Researcher: Which surface of this Glomeraceae concanavalin A-like lectin/glucanase domain-containing protein does the nanobody cover?

Target: MKKFFVKEFYEIISEPIKLKEKQCITVQHVELPEVDDELSVTLRIKLKSHYSDWATIFRKGGGNERERLVRTPGLFLHANNSKLYPRFTGNWNDNVGINTVGDRLLLNKWYHITYTLSDTEKRMDIFINGVWTAFYAIENVQMHRVKFNDKQLDIGWCVDGEIRHDFS

Starting nanobody: EVQLQESGGGLVQAGGSLRLSCAASGSLFNVNYSGWYRQAPGKQREVVAVITNRGRIFYVDSVKGRFTISRDNAKNTVYLQMNSLKPEDTAVYYCNVGFGDDDNREEWGKGTLVTVSS

Structure prediction before any mutation:
């Protein structure tokens, strides 16, 4: 069983999206650990503002989030309140997960977030600052499978479909 | 919709036991999972225990071996047996259920206070 880690932004850097280009960190599939049935993503994040629309923290599933979509793994922020919206794609539904996790993220505070997803244990878990904060159980375990993918991992503000956010 | 009501909270001395109950107004047969969360003053709400529709059970590490989650489908009730209680277990305990649909809709109880005195 193998896991991979997303590179963290340790620096309080909020870099605006340049003009016509997406502003995000893209990690190609081949640069990541192989994933069989499980993955884990750990990051540290500090918000400087709440975005008035949905925001992406990370998404593995290609460059266009509007298409018939894979988002395994995917972690987003709800518009305005910055509550975590963790997601993945299953063979039964392309957007599965937890609608909201705990309280909204506060501005100017560091959060350590761990997202774990296991097709073996049929579960997704969210830990905030080491606290087990949310749980999603995959049922119908003989039929329902997590769909992993060979697409790139995008971290941060990727302007493909009008998603923007600040990371600090 | 399912409405949930917790009972069984109260004041107990360290080392004591309590049993929390979560009664559902409708059938729990079709929920994806039932669980217990807790929130101490000034802290994040944390998952304590989860039991899935097929009987899979998960606990937070700090309660393993002390707490037991169970479900009685005939009574539409979820239980949390809490043994060897510590002052650190002091919190409001919430029952919840998740339906496992697209948005993982959840229903929550109002909470019951557990206070463990030293």
């Amino acid at each position: 069983m193998k896991k991979f880690f997303v590179k963290e932004f340790y620096e309080i850097i909020s870099e605006p999206i340049k003009l016509k280009e997406k502003q995000c960190i893209t990690v190609q599939h081949v640069e990541l650990p192989e994933v069989d049935d499980e993955l884990s993503v750990t990051l540290r994040i500090k918000l400087k503002s709440h975005y008035s629309d949905w925001a992406t923290i990370f998404r593995k599933g290609g460059g266009n989030e509007r298409e018939r979509l894979v988002r395994t793994p995917g972690l987003f922020l709800h518009a305005n309140n910055s509550k975590l919206y963790p997601r993945f794609t299953g063979n039964w539904n392309d957007n599965v997960g937890i609608n909201t996790v705990g309280d909204r993220l506060l501005l100017n505070k560091w959060y350590h977030i761990t997202y774990t997803l296991s097709d073996t244990e049929k579960r997704m878990d969210i830990f905030i600052n080491g606290v087990w904060t949310a749980f999603y159980a995959i049922e119908n375990v003989q039929m329902h499978r997590v769909k992993f993918n060979d697409k790139q991992l995008d971290i941060g503000w990727c302007v493909d479909g009008e998603i923007r956010h600040d990371f600090s | 919709e399912v409405q949930l009501q917790e009972s069984g909270g109260g004041l107990v001395q360290a080392g004591g036991s309590l049993r929390l109950s979560c009664a559902a107004s409708g059938s729990l047969f079709n929920v994806n999972y039932s669980g217990w969360y807790r929130q101490a003053p000034g802290k994040q709400r944390e998952v304590v225990a989860v039991i899935t529709n097929r009987g899979r059970i998960f606990y937070v590490d700090s309660v393993k071996g002390r707490f037991t989650i169970s479900r009685d489908n005939a009574k539409n009730t979820v239980y949390l047996q809490m043994n060897s209680l510590k002052p650190e277990d002091t919190a409001v305990y919430y029952c919840n259920v998740g339906f496992g649909d697209d948005d993982n809709r959840e229903e929550w109880g109002k909470g019951t206070l557990v206070t463990v005195s030293s």

Modeller: It covers exposed strands and neighbouring loops. Binder V47 pairs backbones with target W132, CDR2 lies over target F135 and E139, and CDR3 reaches target R87, N93 and Y136. Numbering is sequential along each chain, not an antibody scheme. All structures and outcomes here are computed, with no experimental check.

Researcher: Each round mutates the parent, the best design so far. First is F58→I in CDR2, where phenylalanine rests against target R123 and F135. True or false: it outperforms the parent.

Modeller: False, it is predicted to underperform. Isoleucine keeps target R123 but trades F135 for W132, and binder Q44 loses its hydrogen bond to target T133. A flat ring probably spans this patch better.

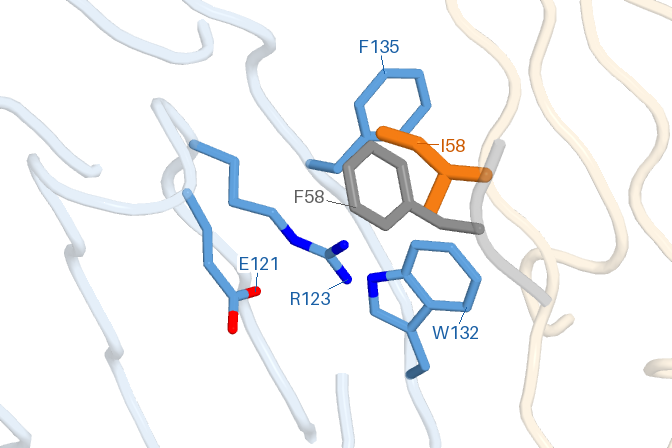
F58→I near target R123, W132 and F135, with the old side chain gray, the new one orange and target residues blue. Here and below, any dashes link polar atoms that lie close in one sampled model; the text counts only contacts that most of the models share.

Researcher: G98→Q replaces a CDR3 glycine with no lasting target contact. What happens to the bound state?

Modeller: It is predicted to be stabilised, so Q98 carries forward. Glutamine makes no steady contact either, but binder R54 and D103 gain backbone hydrogen bonds to target E139 and N99, while binder G100 and D102 lose theirs to target Y136, R87 and N93. Replacing flexible glycine may reshape the loop.

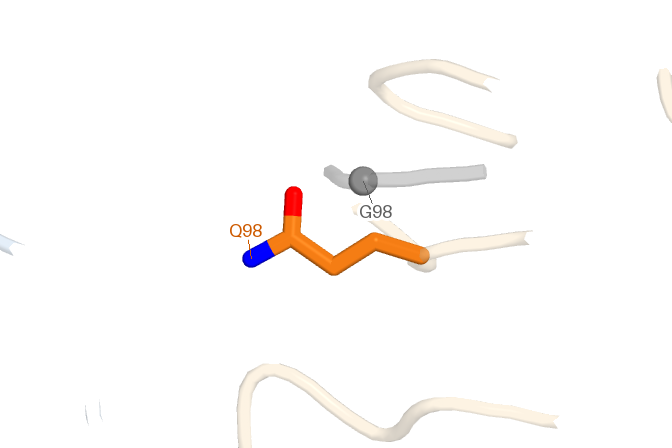
G98→Q, with no target residue close enough to draw.

Researcher: CDR3's R105 also lacks a steady contact. How would R105→Q fare?

Modeller: Likely on par with the parent, which stays. Glutamine remains unengaged, and binder D103 exchanges its bond to target N99 for one to Y136. The positive charge seems dispensable.

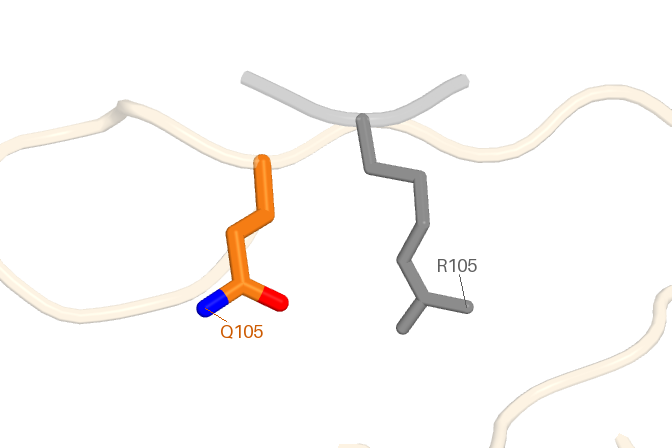
R105→Q, with no target residue within drawing distance.

Researcher: Evaluate V50→F/T52→L/R54→F in CDR2. Valine touches target F135, while threonine and the arginine backbone hydrogen-bond to target E139.

Modeller: Predicted affinity falls sharply, and no reliable binding arrangement emerges. Crowding at F135 or greasy side chains beside charged E139 could be responsible, but the mutations can't be separated.

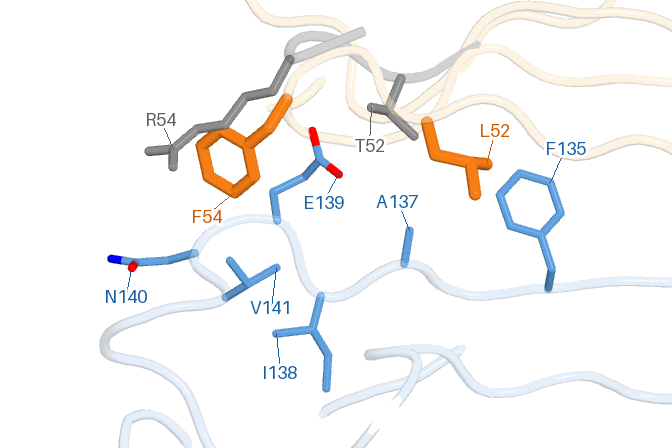
T52→L and R54→F laid onto the parent's pose, near target F135, A137 and E139.

Researcher: Does Y33→M reduce affinity? This CDR1 tyrosine leans on target F135.

Modeller: Yes, predicted affinity drops steeply, leaving the binder's placement uncertain. Methionine offers neither a ring nor a good hydrogen-bonding group, which may leave it poorly anchored.

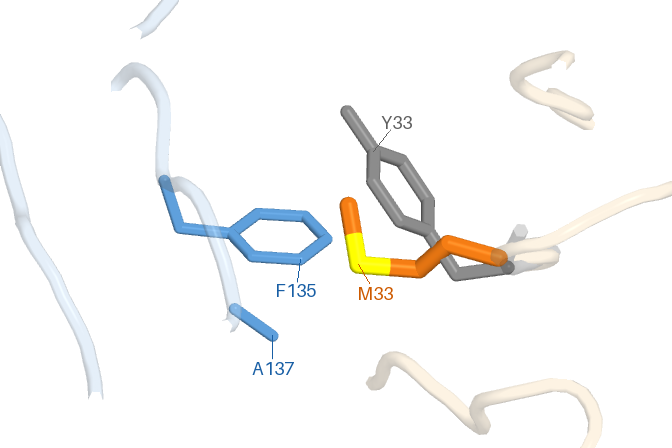
Y33→M laid onto the parent's pose, near target F135 and A137.

Researcher: In CDR2, T52 bonds to target E139, N53 grazes it, and F58 contacts target R123. How does T52→Y/N53→E/F58→W compare with the parent?

Modeller: It falls far short in the prediction, with no dependable complex. Added bulk and a negative charge near E139 are plausible causes, though neither is isolated.

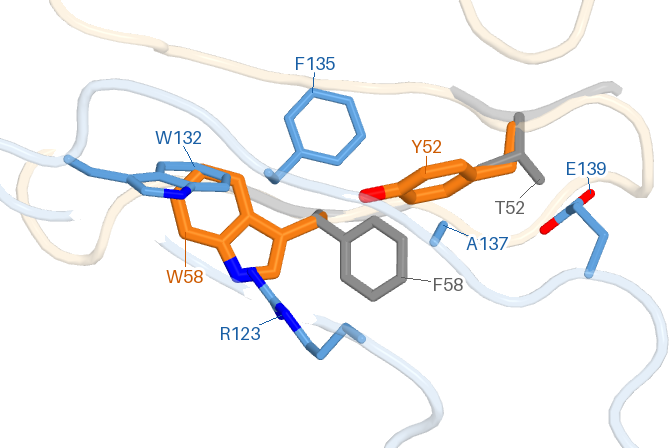
T52→Y and F58→W laid onto the parent's pose, near target R123, F135 and E139.

Researcher: V50→S/R54→F/Y59→P changes CDR2 residues that respectively touch target F135, bond to E139 and brush W132. True or false: it beats the parent.

Modeller: False, it is predicted to do far worse and finds no convincing placement. Proline could distort the binder's strand, serine weakens nonpolar packing, and phenylalanine ill suits an acidic neighbour. Any might contribute.

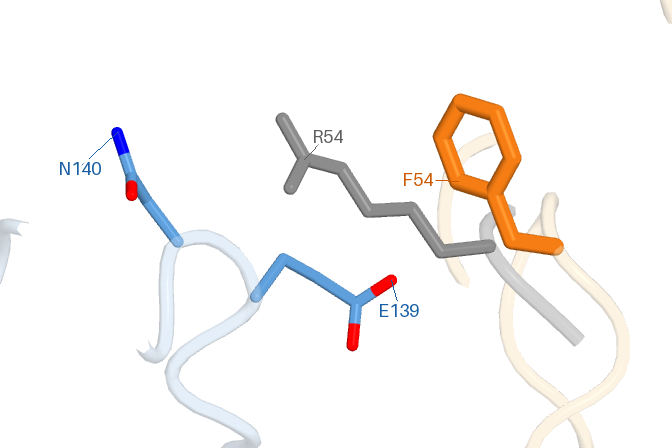
R54→F laid onto the parent's pose, near target E139 and N140.

Researcher: How does V50→A, at that same contact with target F135, affect the bound state?

Modeller: It is strongly stabilised in the model, and A50 joins the parent. Alanine still touches F135, and binder N104 gains a hydrogen bond to the backbone of target G97. A smaller nonpolar side chain may let the surfaces settle closer.

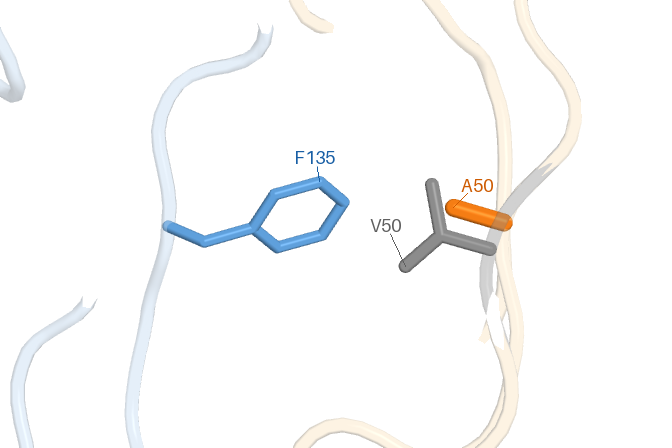
V50→A beside target F135.

Researcher: CDR1's N32 hydrogen-bonds to the backbone of target A137. How would N32→M fare?

Modeller: Likely worse than the parent. Methionine lies against target Y136 but gives up that bond, and binder N104 loses its bond to target G97. New contacts from binder Q44 and R54 to target N129 and N140 apparently don't compensate.

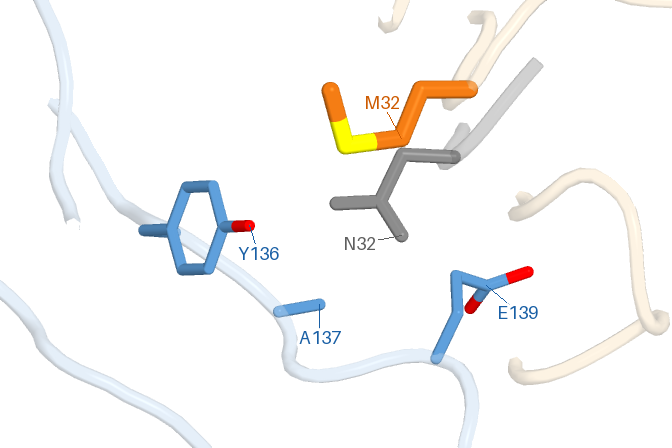
N32→M near target Y136, A137 and E139.

Researcher: Evaluate N104→M in CDR3. Asparagine bonds to the backbones of target N95 and G97, touches V96, and reaches N99 through its own backbone.

Modeller: Predicted affinity decreases. Methionine exchanges those contacts for packing against target Y136. A long nonpolar side chain probably keeps CDR3 from meeting the target loop closely.

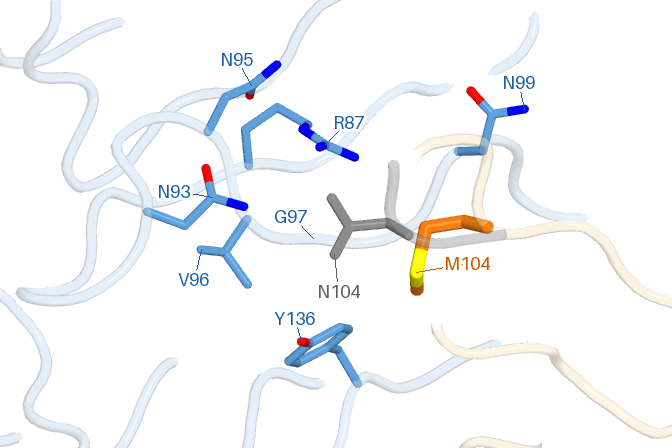
N104→M near target N95, G97, N99 and Y136.

Researcher: Does N32→F/A50→L/E106→D reduce affinity? N32 bonds to target A137, A50 touches F135, and CDR3's E106 skims target I98, N99 and T100.

Modeller: Yes, greatly, by prediction, and the binding arrangement becomes unreliable. Losing the A137 bond and enlarging position 50 both fit earlier rounds, but blame can't be apportioned.

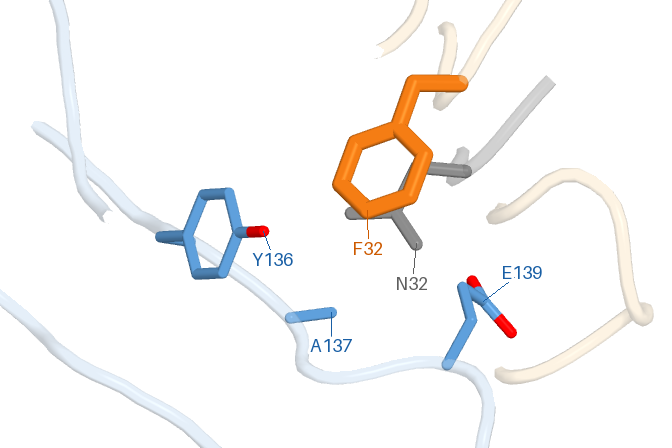
N32→F near target Y136, A137 and E139.

Researcher: How does F58→W/N104→I/R105→D compare? F58 covers target R123 and F135, N104 bonds to target N95, G97 and N99, and R105 now just brushes N99.

Modeller: It falls short of the parent in predicted affinity. Tryptophan adds target A137, isoleucine pairs backbones with G97 and N99 and touches Y136, and aspartate bonds to N99. Binder D101 and D102 also gain bonds, while D103 loses one and E46 leaves target V131. These contacts don't readily explain the decline.

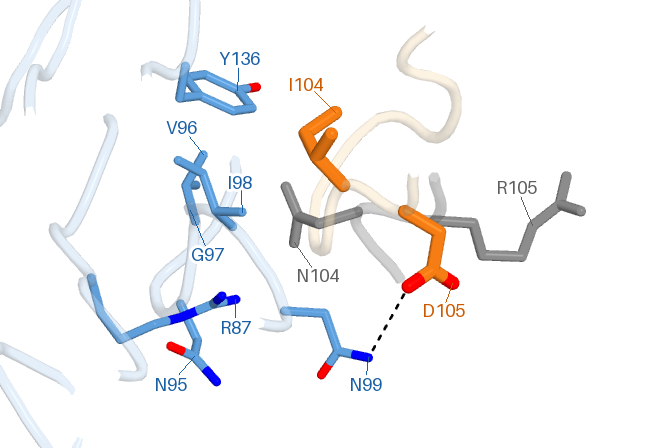
N104→I and R105→D near target G97, N99 and Y136.

Researcher: Y33 now both touches target F135 and hydrogen-bonds to its backbone. True or false: Y33→E outperforms the parent.

Modeller: False, it is expected to underperform. Glutamate keeps the packing but loses the bond. Its carboxylate cannot donate to a backbone carbonyl, and partly burying a charge is probably costly.

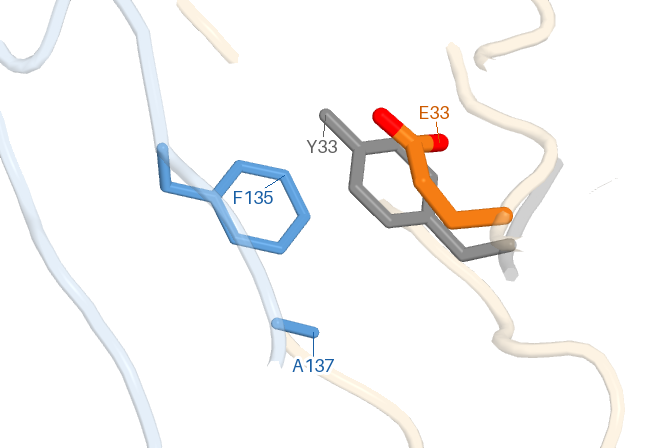
Y33→E near target F135 and A137.

Researcher: What does Y33→F, at the same F135 contact, do to the bound state?

Modeller: Its predicted stability is about unchanged, so the parent stays. Phenylalanine loses the hydrogen bond but touches target F135, Y136 and A137, and binder E106 gains a bond to the backbone of target N99. Broader packing may offset the missing hydroxyl.

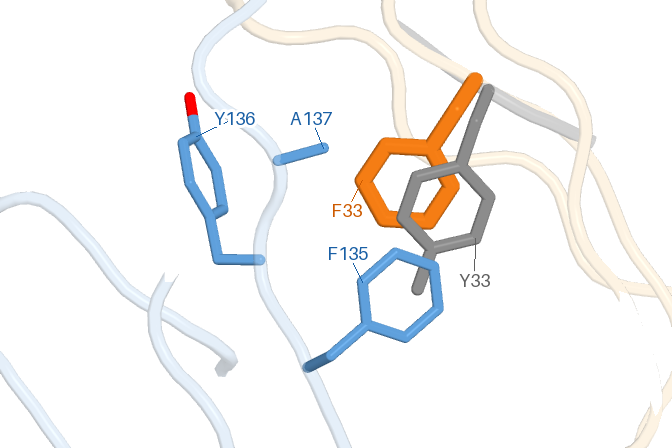
Y33→F near target F135, Y136 and A137.

Researcher: How would Y33→Q/R54→S/N104→G fare? Y33 touches and bonds to target F135, R54 now rests against E139, and N104 holds the target loop from N95 to N99.

Modeller: Likely better than the parent, and all three carry forward. Glutamine bonds to the backbones of target F135 and A137, and serine bonds to E139 through both side chain and backbone. Glycine and binder D103 pair backbones with target N99, and binder N32 adds packing on target Y136. Glutamine's neutral amide may supply what methionine and glutamate cannot, and glycine may allow a close approach, but no mutation can be credited alone.

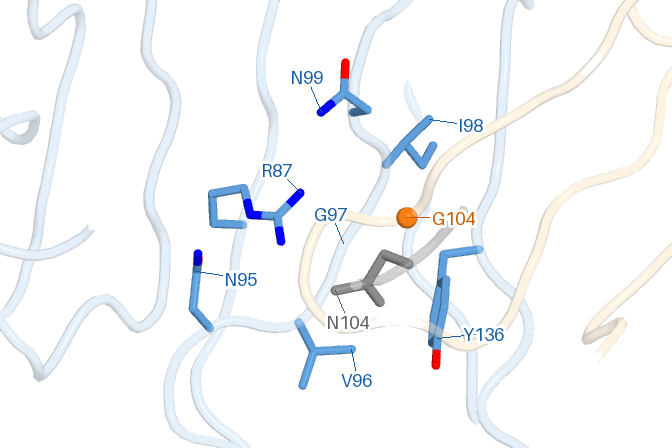
N104→G near target N95, G97, N99 and Y136.

Researcher: Which design is best overall?

Modeller: That one, carrying Y33→Q/V50→A/R54→S/G98→Q/N104→G. It is predicted to bind far better than the start, with a confidently modelled interface where binder Q98 now bonds to the backbone of target F135.

Final nanobody: EVQLQESGGGLVQAGGSLRLSCAASGSLFNVNQSGWYRQAPGKQREVVAAITNSGRIFYVDSVKGRFTISRDNAKNTVYLQMNSLKPEDTAVYYCNVQFGDDDGREEWGKGTLVTVSS

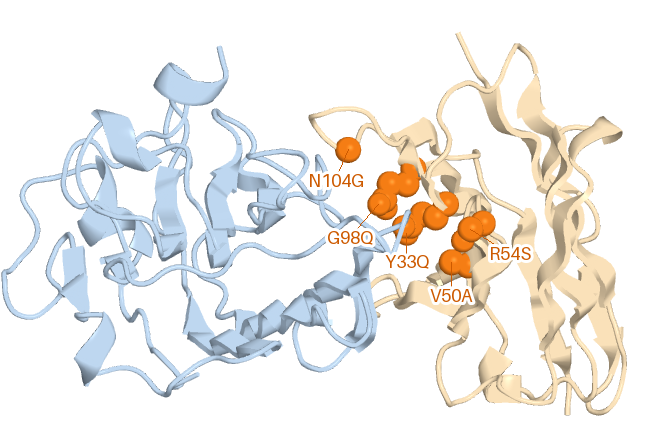
The final complex, with the target pale blue, the binder pale orange and side chains differing from the start as orange spheres.

Researcher: What does this target want from a binder?

Modeller: The predictions favor close packing around target F135, with small alanine at binder position 50 and phenylalanine at 58. The target backbone from F135 to A137 suits neutral amides, supplied by binder N32, Q33 and Q98, although an aromatic ring also serves at 33. Target E139 is met by hydroxyls at binder 52 and 54 and a salt bridge from R56. Binder V47 and V60 cover target W132, though neither position is varied. In CDR3, binder D102 and D103 engage target Y85, R87, N93 and N99, with glycine or asparagine suiting position 104.

The predictions disfavor methionine at binder 32, 33 or 104, glutamate at 33 and isoleucine at 58. Extra bulk at 50 and large hydrophobic residues near target E139 also look risky, though that evidence comes only from combined mutations.